Engineer: The target is a bacterial BrnT family toxin: MDVYFVLNGVTFVWNEEKAWINPSNHDGVTFQQATEAFFDPFLVVVDASRNDEQRDAVIGLDRRWNLLYVVYIERENDIIRIISARKATRKEREYYES

The starting nanobody is: EVQLVESGGGVVQPGGSLRLSCAASGFTISDYFLYWYRQAAGIERELIASILVFNITWYVDSVKGRFTISRDNSENTMYLQMNSLRAEDTGLYYCAARPAYTSEGKKFYWGQGTLVTVSS

In silico complex, binder last:
Amino acid sequence: MDVYFVLNGVTFVWNEEKAWINPSNHDGVTFQQATEAFFDPFLVVVDASRNDEQRDAVIGLDRRWNLLYVVYIERENDIIRIISARKATRKEREYYES
Amino acid sequence: EVQLVESGGGVVQPGGSLRLSCAASGFTISDYFLYWYRQAAGIERELIASILVFNITWYVDSVKGRFTISRDNSENTMYLQMNSLRAEDTGLYYCAARPAYTSEGKKFYWGQGTLVTVSS
């Protein structure tokens, strides 16, 4: 089941079951929290493609200054599908800060 | 090779409007994150607006509702529409661009700046 979520006029979508599981697998990070990273003016985009599927990830700060790694895909009509979210690693933080 | 050129600055009265342009050459702006900064005398350059992934815009609180960032990919040009100008908006306005993807950090390309003066 897909869940639609709007923040600041931008529409996000995710699988309800994946969103429910994500915090337990990723240090409490929720998909709602992950949407905030897209509004960091200094976010960076990295390739996150797997199994011949084109995927990107944003590395960006949430509202509470946690640096997140958020895997997403672009859907039609400028909808952003969140696939997974976690805190950035030390190497990813170095990318972001460099 | 890569160049950003601002234009449209000038002197206006409080409450007035200006439209700044940032013409890019040597790269295609659709592949880049785009920014407007401003610098008042004696103060560090501050970010005031940006366009990032999916045309998501960001504005500093002091300009929200008054300024609008936009781009025209066919003209390879970014714009800043400034309405309801105030004396505190006076400063040198810079456009900047960087690629969305970076392996070696945030490498910004900068324009030379265009001066905006808001005074009676």
């Amino acid at each position: 089941m897909d869940v639609y979520f709007v923040l600041n006029g931008v529409t996000f979508v995710w699988n309800e079951e994946k969103a429910w599981i994500n915090p337990s697998n990723h240090d409490g990070v929720t998909f709602q929290q992950a949407t905030e990273a897209f509004f960091d003016p200094f976010l960076v985009v990295v390739d996150a493609s797997r199994n011949d599927e084109q995927r990107d990830a944003v590395i960006g700060l949430d509202r509470r200054w946690n640096l997140l790694y958020v895997v997403y895909i672009e859907r039609e009509n400028d909808i952003i599908r969140i696939i997974s979210a976690r805190k950035a690693t030390r190497k990813e933080r170095e990318y972001y800060e460099s | 090779e890569v160049q950003l050129v601002e234009s449209g600055g000038g002197v206006v009265q409080p409450g007035g409007s200006l439209r700044l342009s940032c013409a890019a050459s040597g790269f295609t702006i659709s592949d880049y994150f785009l920014y407007w900064y401003r610098q008042a005398a004696g103060i560090e350059r501050e970010l005031i607006a940006s366009i990032l992934v999916f045309n998501i815009t960001w504005y500093v609180d002091s300009v929200k509702g008054r300024f609008t960032i936009s781009r025209d990919n066919s003209e390879n040009t970014m714009y800043l529409q400034m309405n309801s100008l105030r004396a505190e908006d006076t400063g040198l306005y810079y456009c900047a661009a960087r690629p969305a993807y970076t392996s070696e950090g945030k490498k910004f390309y900068w324009g030379q700046g265009t001066l905006v003066t808001v005074s009676s």

How does it sit?

Analyst: Structures and outcomes here are all computed, with each effect judged from a predicted interface rather than measured. Numbering runs sequentially along each chain, not by an antibody scheme.

The binder gathers around target residues P41 to V45. Its L47, L52 and W58 lie against P41, F108 against F42, and F33 against L43 and V45, while its Y35 and R98 hydrogen-bond to that segment's backbone. Further out, CDR2's I56 meets target V10 and F39, and CDR3's Y101 bonds to target D56.

Engineer: How does F54A in CDR2 compare with the start?

Analyst: It probably outperforms it, and becomes the template, the best design so far. The phenylalanine lay against target Y72, E74 and I80. Alanine keeps the latter two and adds D78, while binder V53 and I56 reach target F38. Removing the ring may let the loop settle differently.

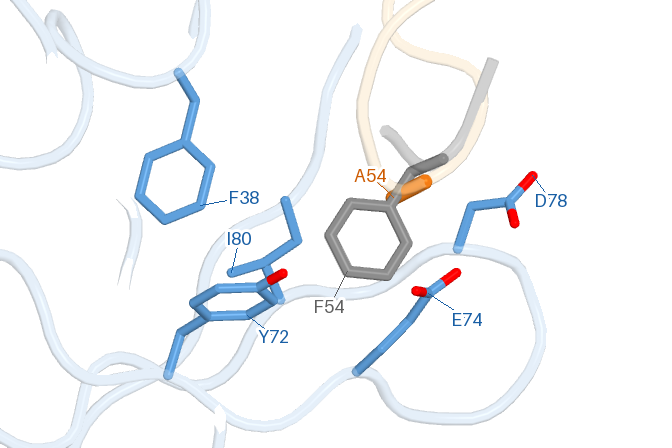
F54A beside target F38, Y72, E74, D78 and I80, with the old side chain gray, the new one orange and target residues blue. Dashes in these pictures mark polar contacts in a single prediction; a bond that most other predictions lack is treated as absent in the text.

Engineer: In what direction, if any, would F33H in CDR1 move binding?

Analyst: Sharply downward, by prediction. F33 covered target L43 and V45, and the histidine cannot be placed with confidence. A more polar ring may suit that greasy patch poorly in this template.

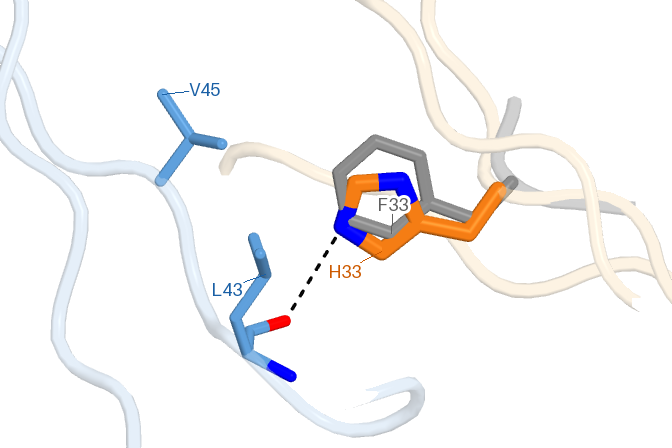
F33H beside target L43 and V45.

Engineer: Should I worry about L52N in CDR2?

Analyst: Yes, binding is predicted to worsen greatly. Leucine rested on target P41, whereas asparagine only grazes F38 and L43, and binder V53 loses target F38. Here the amide seems to give up nonpolar contact without finding a hydrogen bond.

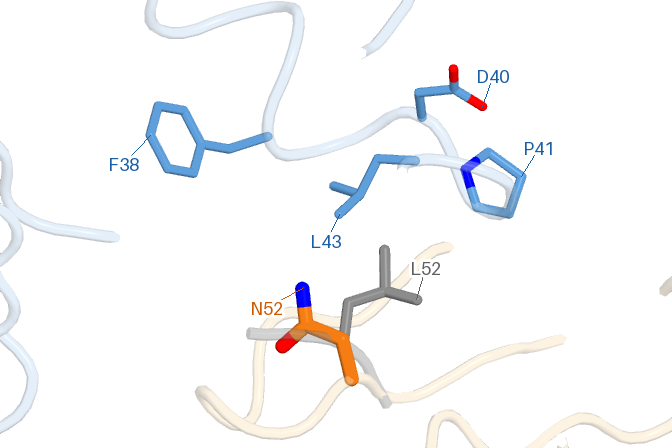
L52N beside target F38, D40, P41 and L43.

Engineer: Evaluate I56M against the template.

Analyst: It probably underperforms by a wide margin. Both side chains touch target V10, F38 and F39, so the contacts don't explain it. The stiffer, branched isoleucine may simply fit better.

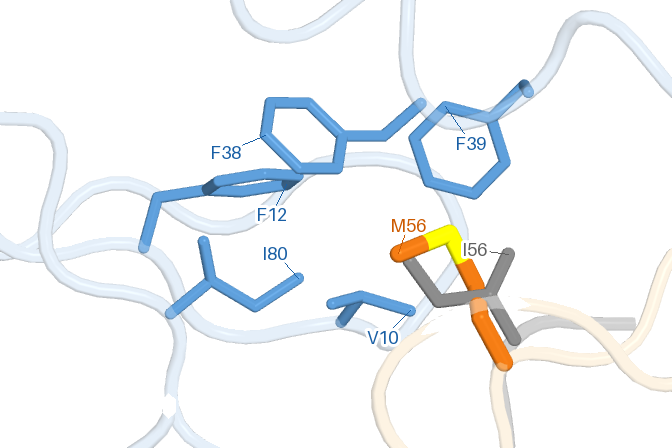
I56M beside target V10, F38 and F39.

Engineer: Which way would S50W in CDR2 move binding?

Analyst: Far downward, as modelled. Serine hardly reached target P41. Tryptophan presses on target F39 and P41, but binder W58 loses P41 and binder L47 loses target F42, suggesting that the large ring crowds its neighbours.

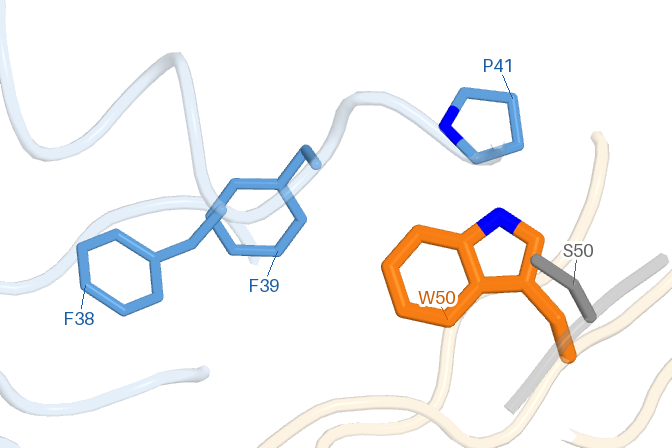
S50W beside target F38, F39 and P41.

Engineer: Is W58R with S103T cause for concern?

Analyst: Yes, weaker binding is expected. Arginine keeps the tryptophan's contact with target P41 and bonds to the backbone of F39. In CDR3, threonine loses serine's faint touch on target Y95. The broad ring may cover proline better, but neither mutation is isolated.

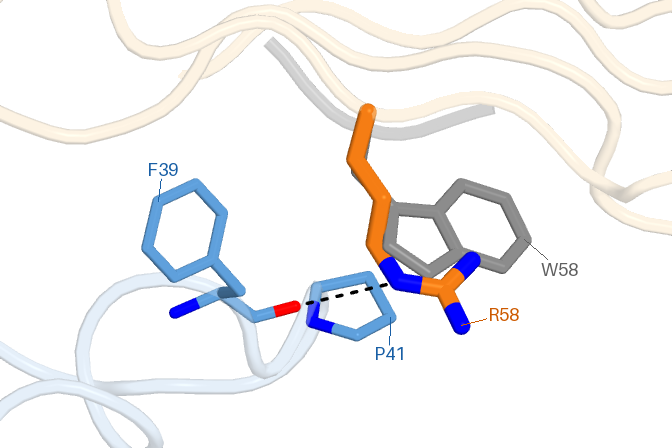
W58R beside target F39 and P41.

Engineer: How does the CDR3 mutant R98W, Y101H, S103V compare?

Analyst: It probably falls far below the template. Tryptophan loses arginine's bond to the backbone of target L43. Histidine still bonds to target D56 but gives up tyrosine's packing on V45 and V46, and valine finds no stable partner. Other backbone bonds go too, so the damage may be shared.

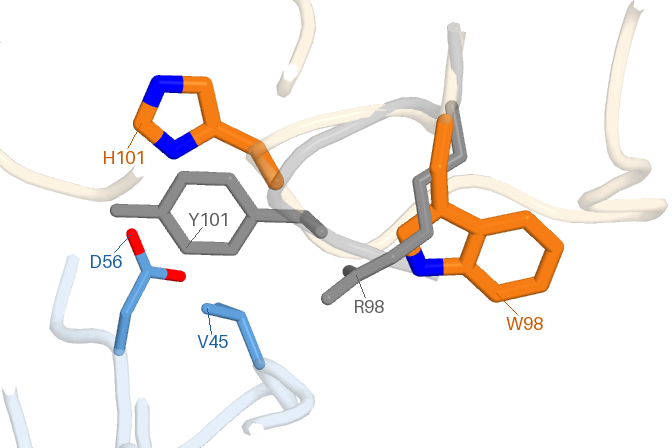
Y101H and R98W beside target V45 and D56, with the old binder laid onto the new pose.

Engineer: Where would A100R with T102V take binding?

Analyst: Upward, by prediction, and both join F54A in the template. Arginine forms salt bridges with target D56 and E74 and a hydrogen bond with Y72. The backbone pairing with target V45 passes from binder position 100 to V102, replacing threonine's backbone bond to target Y95. Matching the acidic patch plausibly helps, though the credit can't be divided.

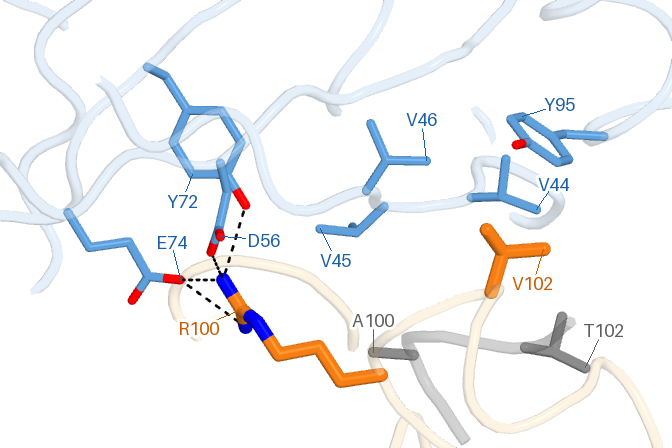
A100R and T102V beside target V45, D56, Y72, E74 and Y95.

Engineer: Should I worry about L52N on this template?

Analyst: Yes, predicted binding again drops steeply. Leucine's packing on target P41 and L43 gives way to glancing contacts, and binder V53 leaves target F38 and Y72. The amide still appears to lack a partner.

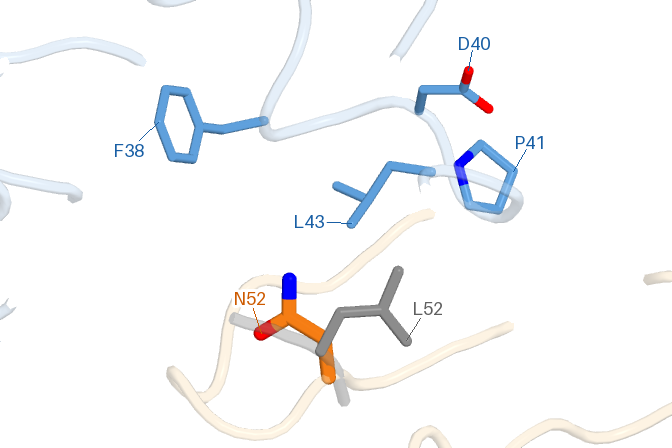
L52N beside target F38, D40, P41 and L43.

Engineer: Assess A54K against the template.

Analyst: It probably underperforms. Lysine keeps alanine's contacts with target D78 and I80, adding a salt bridge to E74 and a bond to the R75 backbone. However, binder N55 loses its hold on target D78. The new salt bridge may also add little, since binder R100 already pairs with that glutamate.

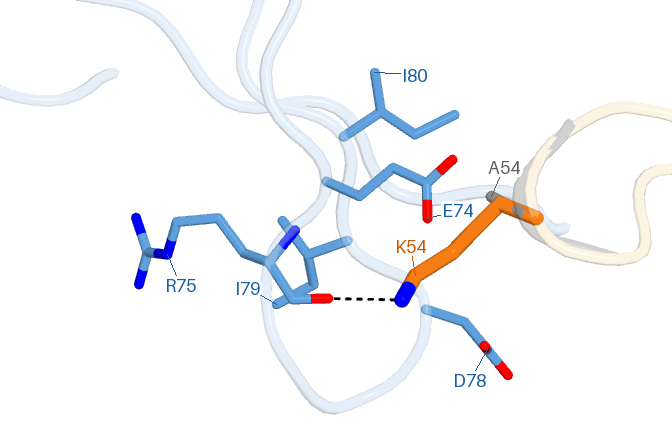
A54K beside target E74, R75, D78 and I80.

Engineer: In what direction would F33L, Y35H and S50R together move binding?

Analyst: Steeply downward, in the prediction. Arginine reaches further than serine and bonds to the backbone of target P41 and L43, but binder positions 35 and 98 lose their bonds to those same residues. Leucine also loses the ring's packing on target L43 and V45. The new bonds seem merely to replace old ones.

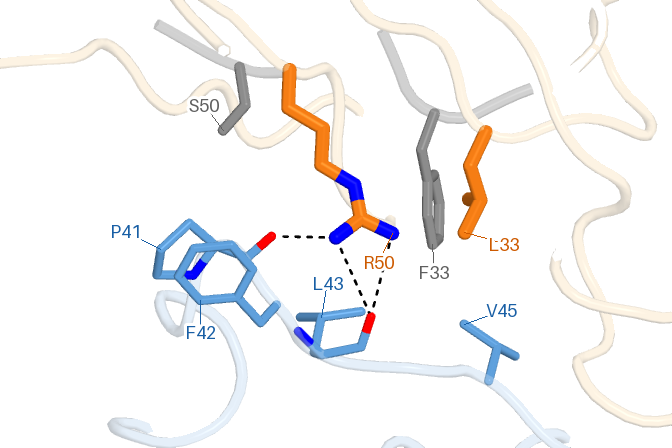
S50R and F33L beside target P41, F42, L43 and V45.

Engineer: Should I worry about combining F33H, L52N and A54F?

Analyst: No, it is predicted to enhance binding, and this mutant becomes the template. Where alanine touched target D78 and I80, phenylalanine now nestles among F38, L43, V45, V58, Y72, E74 and I80, a much fuller fit than at the start. Asparagine trades leucine's packing for a bond to the backbone of target F38, while histidine only brushes target L43 and V45.

F33H and L52N each fared badly alone, and alanine earlier beat phenylalanine. Together, the changes at 33 and 52 may make room for the ring to enter this largely hydrophobic pocket.

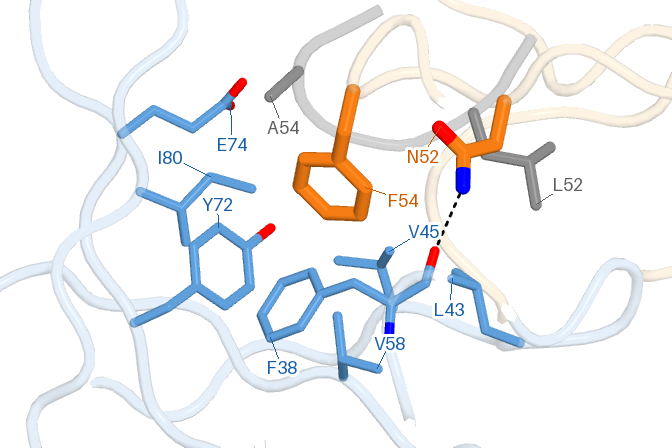
A54F and L52N beside target F38, L43, V45, V58, Y72, E74 and I80.

Engineer: Evaluate I56Y with Y101N.

Analyst: It probably does far worse than the template. Tyrosine at 56 keeps target F39 and reaches N8 but leaves V10 and F38. Asparagine at 101 loses the hold on target V45 and D56, perhaps being too short. Either loss could be responsible.

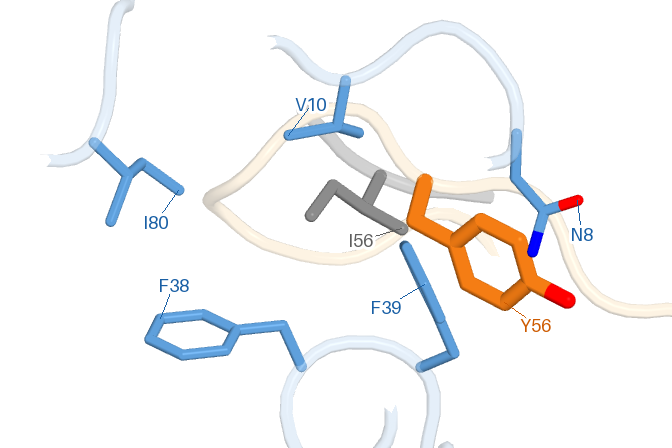
I56Y beside target N8, V10, F38 and F39.

Engineer: Which way does binding go with H33W and K106R?

Analyst: Far downward, as computed. Tryptophan leans on target L43 more than histidine did, but binder F54 loses target V45. Lysine bonded to the backbone of target Y95, Y96 and S98, whereas arginine keeps only Y96 and touches V44. Binder F108 also leaves target F42. Extra bulk at either site may disturb the fit.

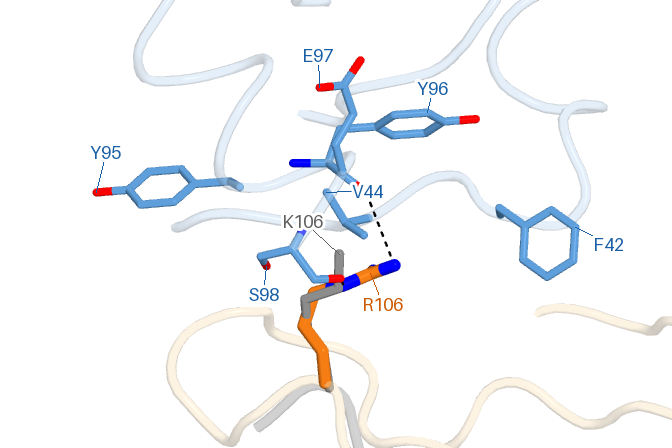
K106R beside target V44, Y95, Y96 and S98.

Engineer: Is there reason to worry about S50E, F54M and R100K?

Analyst: Yes, binding is expected to weaken. Methionine stays in the pocket but lacks the ring's contacts with target V45 and E74. Lysine pairs with target D56 where arginine paired with E74. Glutamate moves against target P41, which binder Y35 and L47 both lose. Crowding at 50 is plausible, but not isolated.

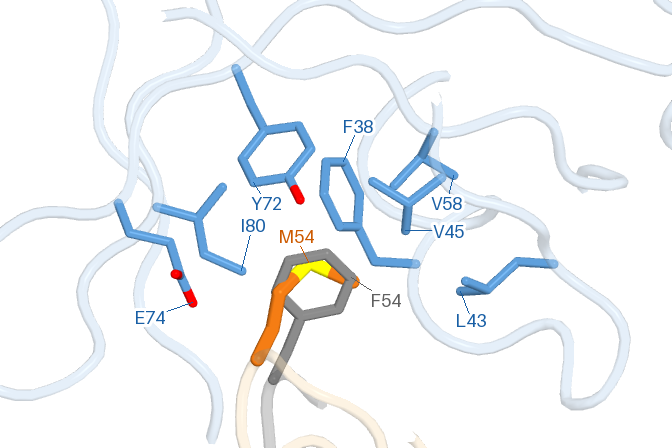
F54M beside target F38, L43, V45, V58, Y72, E74 and I80.

Engineer: How does H33F with V102P compare?

Analyst: It probably matches the template, which stays unchanged. Phenylalanine regains packing on target L43 and V45, though binder F54 loses V45. Proline has no backbone NH, and it gives up valine's pairing with target V45 and contact with V46, only skimming Y95. Gains and losses may cancel.

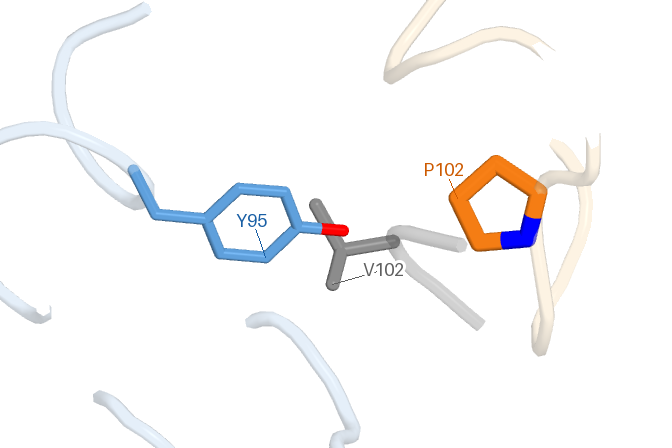
V102P beside target Y95, with the old binder laid onto the new pose.

Engineer: Which design ranks best overall?

Analyst: The one carrying F33H, L52N, A100R and T102V, with phenylalanine back at 54. It has a confidently modelled interface and is predicted to bind far better than the start: EVQLVESGGGVVQPGGSLRLSCAASGFTISDYHLYWYRQAAGIERELIASINVFNITWYVDSVKGRFTISRDNSENTMYLQMNSLRAEDTGLYYCAARPRYVSEGKKFYWGQGTLVTVSS

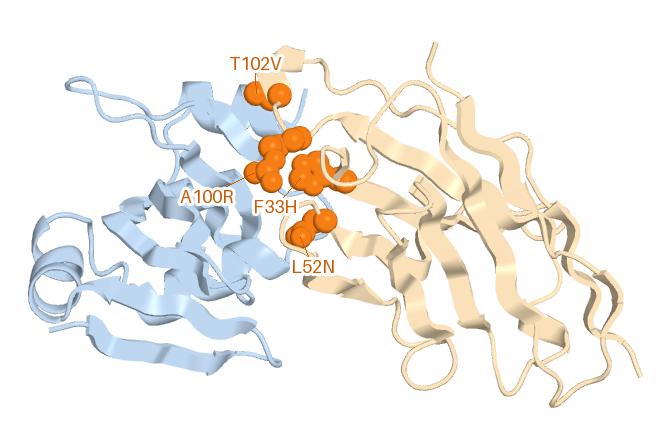
The whole final complex, with the target pale blue, the binder pale orange and side chains that differ from the start as orange spheres.

Engineer: What does this target want from a binder?

Analyst: The predictions favor phenylalanine at binder position 54, seated in the pocket around target F38, L43 and V58, with N52 bonding to the target backbone nearby. These arrived with H33 as a set. They also favor branched, nonpolar I56 against target V10, F38 and F39, and binder L47, W58 and F108 as hydrophobic cover for target P41 and F42.

For polar contacts, they favor positive R100 and aromatic Y101 facing target E74 and D56, with binder Y35, R98, V102 and K106 bonding to the target's backbone.

They disfavor polar replacements at binder 33 or 52 made alone, methionine at 56 and lysine at 54. Every mutant that enlarged S50 or shortened Y101 also fared worse, though mostly alongside other mutations. Avoid adding a contact at the expense of those its neighbours already make.